# Swapping residues in an antibody Fv against IF-1

The target is translation initiation factor IF-1.

Target sequence: MPKNDEIAVEGTVTEALPNAMFKVKIDEQHEVLAILSGRIRMNFVRIVPGDKVRVVLSPYDLTRGRITWRVKG

Starting Fv, numbered sequentially along each of VH and VL: VH: QVQLVQSGAEVKKPGASVKVSCKAFGYTSTPYFMHWVRQAPGQGLEWVGWILSIKGNTNYAQKFQGRVTMTRDTSISTAYMELSRLRSDDTAVYYCARRESGRTGLDIWGQGTMVTVSS VL: DIQMTQSPSSVSASVGDRVTIACRASESVSNYLNWYQQRPGKAPQLLIYAASNLQSGVPSRFSGSGSGTDFTLTINSLQPEDFATYYCQQAYSLRLTFGGGTKLEIK

Folding the sequences together gives this model.
């Protein structure tokens, strides 16, 4: 996957799930399932419902992504 | 099953703009790319760009940068492609197309919209 | 962008023949290579995705092979409905590109 093809969106975490997975609401009609990136885990960043996050979507499955950044709200 | 239905044929003069619509029938709650692909008479397929169903992110082929604008209206499940400063070599059939999740190919195509640019 | 070169540009063949069509990418596209069939006056239809997987409803006489930069579409025992134009297309990049097409004509 070419690096310049990354699809990054902003959303709000709505639910924390088992295995460091999260539901992230992107807009009123769309929600994606995201995992923590290795960088987030390496820095021990805690993600909780209500957090605004940056999610990089899988270009092969837009319903899934990785949380790469927590956005200060 | 999702179906894509496009707006009707258009005849334009050089220098004008055209806006083609692509309405999706069939419910989907998941994000998708809507691609636009054109084909001049007797020629091959040429990718124009895509618009992401969420947030409206776009990506355009280099030759169309500055002349194409892709938009969407989620309330009516419709994507649009507008091409400005038309010239005769923009004469083509314009297709919208998308893929189902879990596939790498474009398996859902609109019927095409013929745009003719003539003086 | 990734350039796709398709050969031949046209081929004449008879019903029952075996036909192969080649597609080359300017850089590796892994297995993210699709093939489409387009009949005159119709939208393209997906035949093969991810280099070798047949789309639902596609007859088994169609097959795809290859990875990286070199790909082949094969039609075994050509049928009358197979006379059409065929396109390869890479989906490794979200900036999609198509081969120039191969027109398959009846001899």
């Amino acid at each position: 996957m070419p690096k310049n093809d990354e699809i990054a969106v902003e959303g709000t975490v709505t639910e924390a799930l088992p295995n460091a997975m999260f539901k992230v609401k992107i807009d009123e009609q769309h929600e994606v399932l995201a995992i923590l990136s290795g960088r987030i885990r390496m820095n021990f960043v805690r993600i909780v419902p209500g957090d605004k996050v940056r999610v990089v979507l899988s270009p092969y499955d837009l319903t899934r992504g990785r949380i790469t950044w927590r956005v200060k709200g | 099953q999702v179906q894509l239905v496009q707006s009707g044929a258009e005849v334009k003069k050089p220098g004008a703009s055209v806006k083609v619509s692509c309405k999706a029938f069939g419910y989907t709650s998941t994000p998708y790319f809507m691609h636009w692909v054109r084909q001049a008479p007797g020629q091959g397929l040429e990718w124009v760009g895509w618009i992401l169903s969420i947030k409206g992110n776009t990506n355009y082929a280099q030759k169309f940068q500055g002349r194409v604008t892709m938009t969407r209206d989620t309330s009516i499940s419709t994507a649009y492609m507008e091409l400005s400063r038309l010239r005769s070599d923009d004469t083509a059939v314009y297709y919208c197309a998308r893929r189902e999740s879990g596939r790498t190919g474009l398996d859902i195509w609109g019927q095409g919209t013929m745009v003719t640019v003539s003086s | 962008d990734i350039q796709m070169t398709q050969s031949p540009s046209s081929v004449s063949a008879s019903v029952g023949d075996r036909v192969t069509i080649a597609c080359r990418a300017s850089e590796s596209v892994s297995n993210y290579l699709n093939w489409y069939q387009q009949r005159p006056g119709k939208a393209p239809q997906l035949l093969i995705y991810a280099a070798s997987n047949l789309q639902s409803g596609v007859p088994s006489r169609f097959s795809g092979s290859g990875s990286g930069t070199d790909f082949t579409l094969t039609i075994n025992s050509l049928q009358p409905e197979d006379f059409a134009t065929y396109y390869c297309q890479q989906a490794y990049s979200l900036r999609l590109t198509f081969g120039g097409g191969t027109k398959l004509e009846i001899k």

All structures here are computed, so every effect on binding is a prediction rather than a measurement.

Step 1. VH L52Y + VH I54P + VL Y32E is computed to be unfavorable, so the starting design remains the parent, the best design so far. In that parent, VH Leu52 rests against target Leu62, VH Ile54 against target Ile26 and His30, and VL Tyr32 against target Tyr60. The variant cannot be placed reliably on the target. A bulky ring and a proline may distort CDR-H2, but no single swap can be blamed.

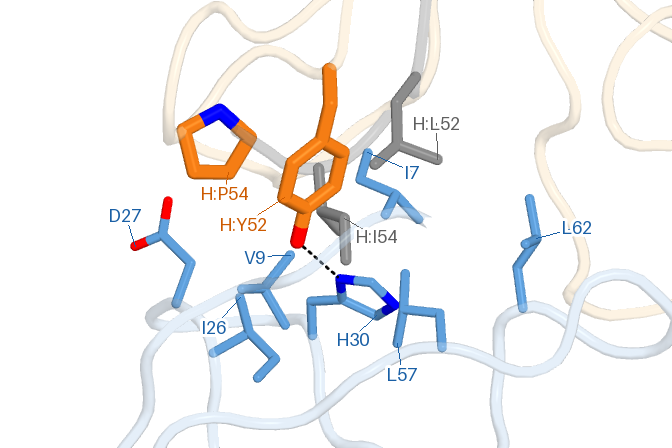
VH L52Y + VH I54P, with old side chains in gray, new ones in orange and target residues, including Ile26, His30 and Leu62, in blue. Here and below, any dashes link polar atoms that lie close in one sampled model; only those that persist from model to model count as bonds in the text.

Step 2. VH G102S is computed to be neutral and is not kept. Both glycine and serine at this CDR-H3 position only graze target Tyr60, so the added hydroxyl appears to find nothing useful to do.

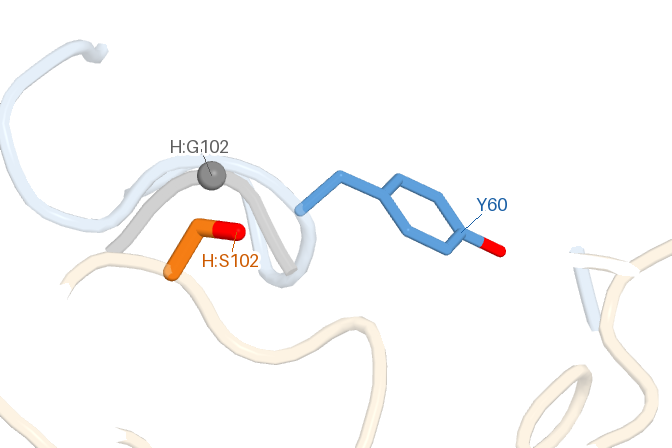
VH G102S beside target Tyr60, with the old binder laid onto the new pose.

Step 3. With VL Y32R, predicted binding hardly changes, and the parent stays. Arginine in CDR-L1 lies against target Tyr60 as tyrosine did. Its long chain and flat guanidinium group can both sit on an aromatic ring, which may make it an even trade.

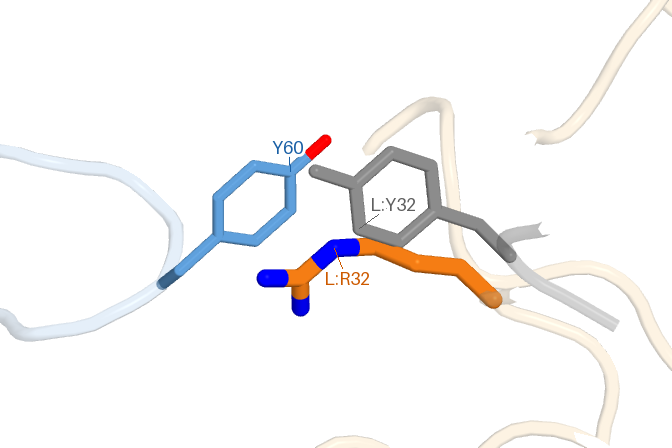
VL Y32R next to target Tyr60.

Step 4. VH R99K also comes out neutral and is set aside. Either residue only brushes target Pro59 and Tyr60 from CDR-H3, and the swap preserves the positive charge, so the target probably sees little difference.

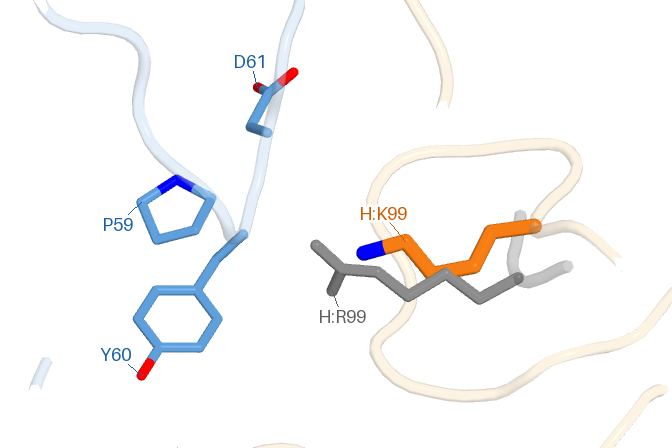
VH R99K with target Pro59, Tyr60 and Asp61.

Step 5. The combination VH I54K + VH T104W + VL Y32V is computed to be unfavorable and is dropped. It puts a charge where VH Ile54 met target Ile26 and His30, a large ring where VH Thr104 skimmed target Tyr60, and a smaller side chain where VL Tyr32 leaned on that same tyrosine. The modelled complex is too uncertain to show which change matters.

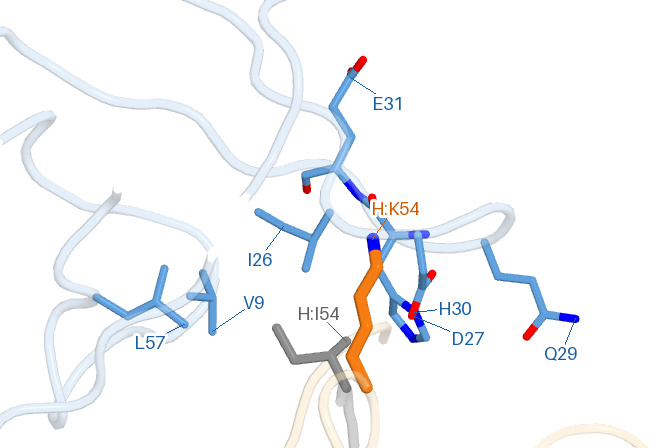
VH I54K among target residues including Ile26, Asp27 and His30, with the variant laid onto the earlier design's pose.

Step 6. VH N57P is computed to be favorable and gives a new parent. Asparagine at this CDR-H2 position hardly reached target Ala8, whereas proline sits against Ile7 on a target strand. VH Leu52 now meets target Ile7 too, and VL Tyr32 gains a hydrogen bond to target Tyr60. In exchange, VH Trp50 leaves target Ile7, and VH Lys55 eases off target Val9 and Ile26. Proline's compact, nonpolar ring plausibly suits the isoleucine better than an amide does.

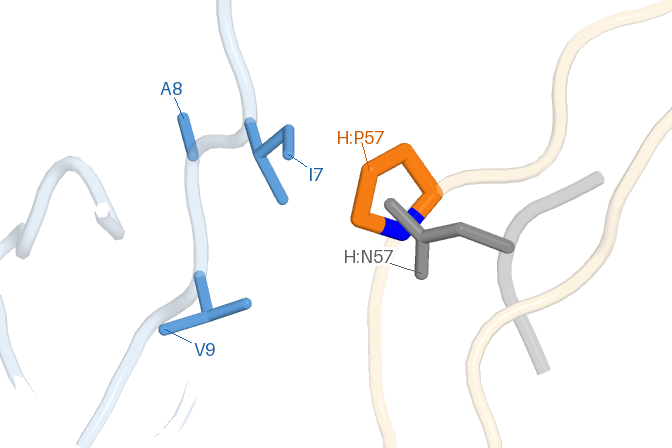
VH N57P with target Ile7, Ala8 and Val9.

Step 7. The computed effect of VH S101L is unfavorable, so serine stays. In the parent, this CDR-H3 serine nestles against target Asp61 and Leu62, hydrogen bonding to the aspartate and to the leucine's backbone. The new side chain still touches target Asp61 but makes neither bond, and VL Tyr32 loses its bond to target Tyr60. This target loop seems to suit a small hydroxyl better than a larger, greasy group.

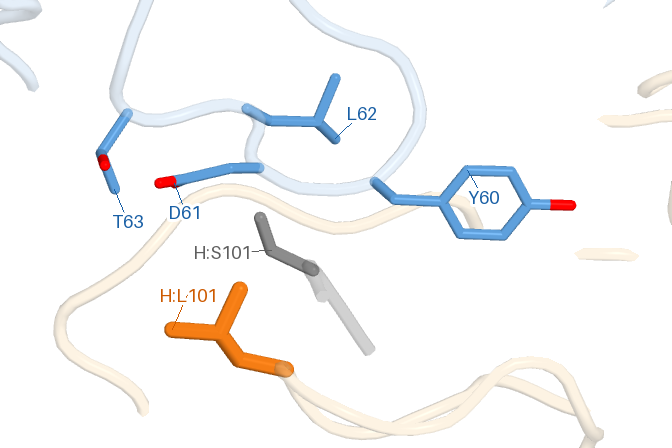
VH S101L beside target Tyr60, Asp61, Leu62 and Thr63.

Step 8. VH K55R makes no clear difference to predicted binding, and the parent is unchanged. Lysine only skirts target Val9, Ile26 and Asp27. Arginine hydrogen bonds to the backbone of target Glu10 and Ile26, while its own backbone bonds to target Asp27. However, VH Ser101 loses its bond to target Asp61, which may offset the gains.

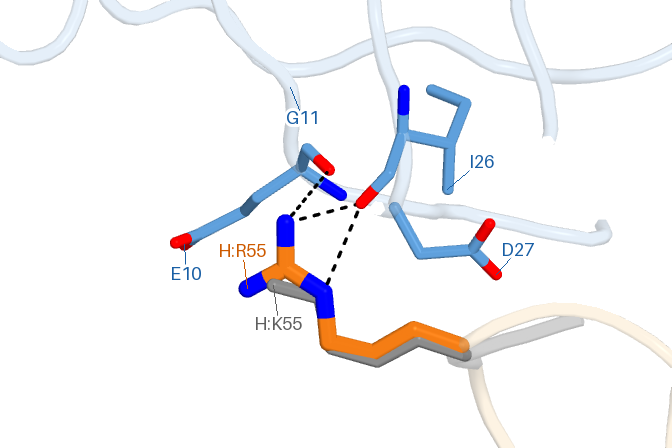
VH K55R with target Glu10, Gly11, Ile26 and Asp27.

Step 9. At the same position, VH K55W is computed to be unfavorable and is discarded. Unlike lysine, tryptophan spreads over target Val9, Ile26, His30 and Leu57 and hydrogen bonds to target Asp27. VH Trp50 regains target Ile7, but VH Leu52 loses it, and the bonds from VH Ser101 to target Asp61 and from VL Tyr32 to target Tyr60 disappear. The big ring may win local contact at the expense of the overall fit.

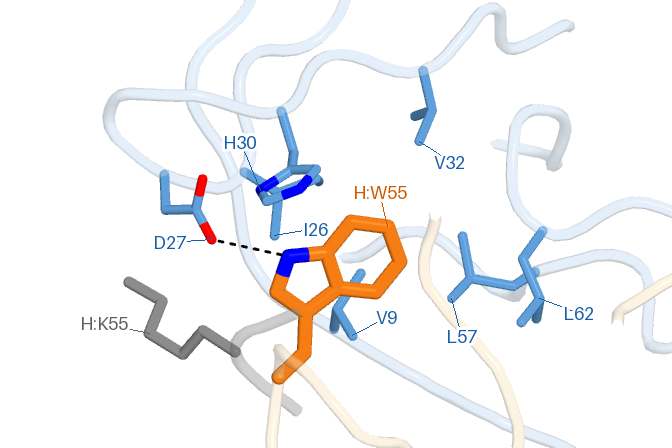
VH K55W amid target residues including Val9, Ile26, Asp27, His30 and Leu57.

Step 10. Shortening a side chain with VH L52V is computed to be unfavorable, so leucine remains. Leucine bridges target Ile7 and Leu62, while valine holds no lasting contact with the target. Valine is also hydrophobic, but it is one carbon shorter and apparently cannot reach.

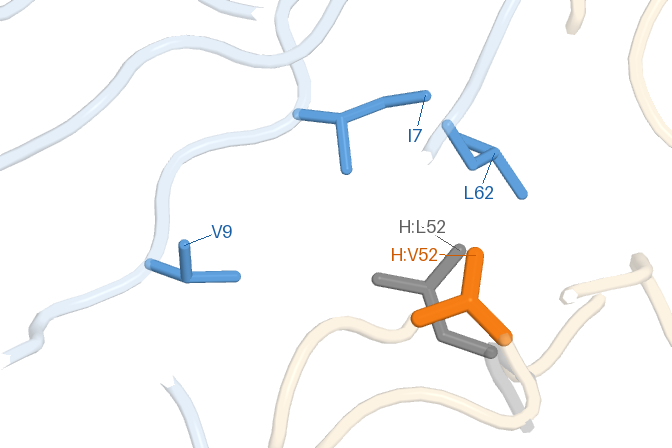
VH L52V with target Ile7, Val9 and Leu62.

Step 11. Together, VH K55L + VH P57V + VH L106P are computed to be unfavorable, and none is kept. VH Leu55 picks up target Val9, but VH Val57 gives up proline's contact with target Ile7. VH position 106 has no stable target contact before or after. VH Leu52 also slips off target Ile7, and VH Ser101 loses its bonds to target Asp61 and Leu62. Undoing the packing from step 6 is a plausible cause, though the swaps are not tested separately.

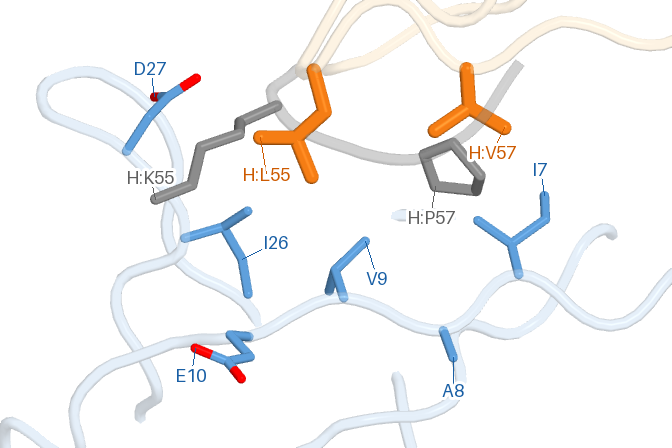
VH K55L + VH P57V near target residues including Ile7, Val9 and Ile26.

Step 12. VH L52P is computed to be strongly unfavorable, and the parent stands. Leucine spanned target Ile7 and Leu62, and with proline no dependable binding arrangement emerges. Proline has less reach and constrains the backbone, so it may both remove packing and bend CDR-H2.

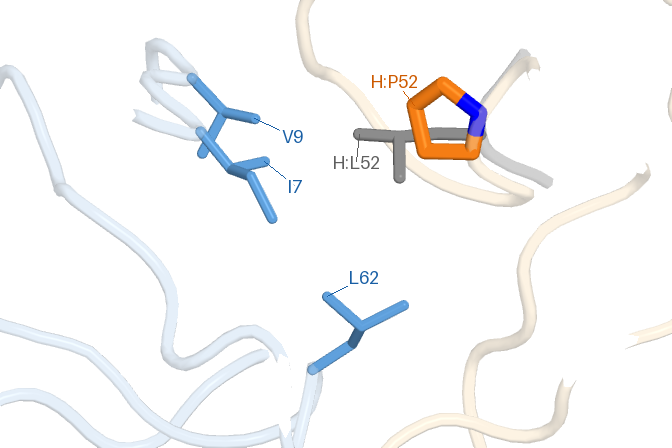
VH L52P with target Ile7, Val9 and Leu62, the variant laid onto the earlier design's pose.

Step 13. For VH L52Y + VH S101D + VH R103F, the computed result is strongly unfavorable, and all are dropped. The variant's position on the target is uncertain, so only the old contacts offer clues. Tyrosine may crowd the space at target Ile7 and Leu62, and aspartate may repel target Asp61, serine's former partner. VH Arg103 had only a glancing contact with target Tyr60.

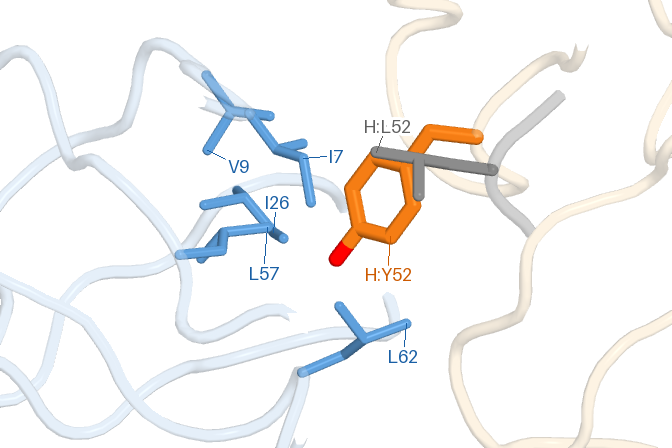
VH L52Y with target Ile7, Val9, Ile26, Leu57 and Leu62.

Step 14. VH K55R + VH G105P + VL Y92N is computed to be favorable, and all three pass into the new parent. VH Arg55 again replaces lysine's loose contact with backbone-involving hydrogen bonds to target Ile26 and Asp27. VL Tyr92 lay against target Met1 and Pro2, whereas asparagine just grazes the latter. VH position 105 holds no target contact either way, yet its loop's contacts shift: VH Ser101 and Arg103 settle against target Tyr60, VH Gly102 moves its backbone bond from target Tyr60 to Pro59, and VH Ser101 releases its bonds to target Asp61 and Leu62. Proline may reshape CDR-H3, but the credit belongs to the combination, as only VH K55R was tried alone and it was neutral.

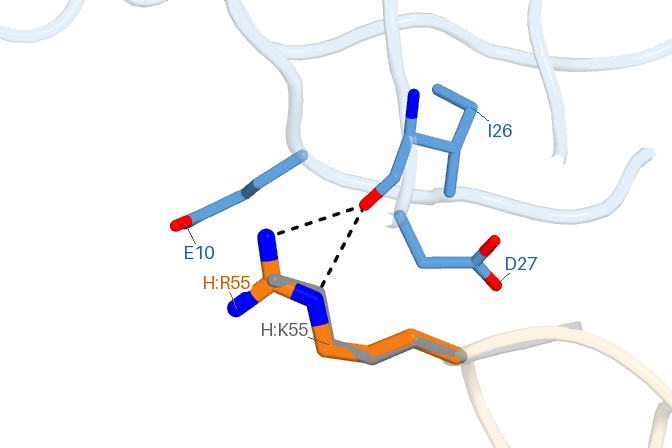
VH K55R beside target Glu10, Ile26 and Asp27.

Step 15. VH F33L is computed to be favorable and is carried forward. Phenylalanine in CDR-H1 touched target Ile7 and Leu62, and leucine keeps only Ile7. VH Ser29 gains a backbone bond to target His30, VH Arg55 presses against target Asp27, and VH Ser101 bonds to the backbone of target Pro59. Meanwhile, VH Leu52 leaves target Leu62 and VL Leu94 leaves target Pro59. The smaller side chain may let the surrounding loops seat better.

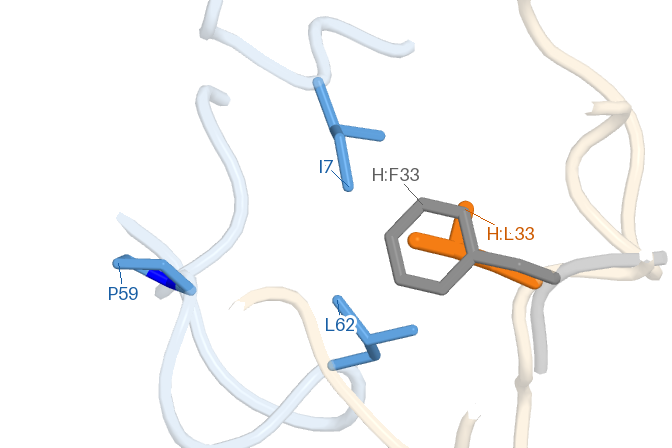
VH F33L with target Ile7, Pro59 and Leu62.

The best design overall carries VH F33L + VH K55R + VH N57P + VH G105P + VL Y92N. It is computed to be far more favorable than the start, with moderate confidence in its modelled interface.

Final sequence: VH: QVQLVQSGAEVKKPGASVKVSCKAFGYTSTPYLMHWVRQAPGQGLEWVGWILSIRGPTNYAQKFQGRVTMTRDTSISTAYMELSRLRSDDTAVYYCARRESGRTPLDIWGQGTMVTVSS VL: DIQMTQSPSSVSASVGDRVTIACRASESVSNYLNWYQQRPGKAPQLLIYAASNLQSGVPSRFSGSGSGTDFTLTINSLQPEDFATYYCQQANSLRLTFGGGTKLEIK

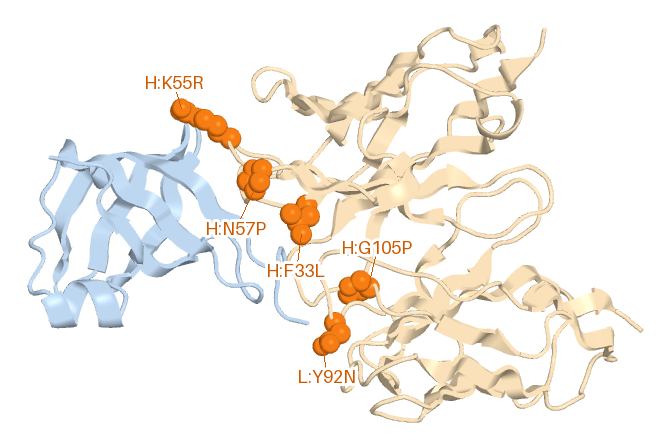
The whole final complex, with the target in pale blue, the binder in pale orange and side chains that differ from the start as orange spheres.

The predictions favor a binder that surrounds target Ile7 with nonpolar side chains, here VH Leu33, Trp50, Leu52 and Pro57, along with VL Leu94. Size matters: leucine is preferred to phenylalanine at VH 33, and to valine or proline at VH 52. Nearby, nonpolar VH Ile54 covers target Ile26 and His30, while VH Thr30 and Pro31 cover the patch at target Leu62 and Thr63.

Around this packing, the favored design makes hydrogen bonds, often involving backbone. VH Arg55, adopted only as part of a combination, engages target Ile26 and Asp27. Small, polar VH Ser101 and the backbones of VH Gly102 and Arg103 hold target Pro59, and VL Ser93 and Leu94 hold target Asp5.

The predictions argue against shortening VH Leu52, placing tryptophan at VH 55 or placing leucine at VH 101. Tyrosine at VH 52, lysine or proline at VH 54, valine at VH 57 and aspartate at VH 101 also look risky, though each appears only alongside other swaps.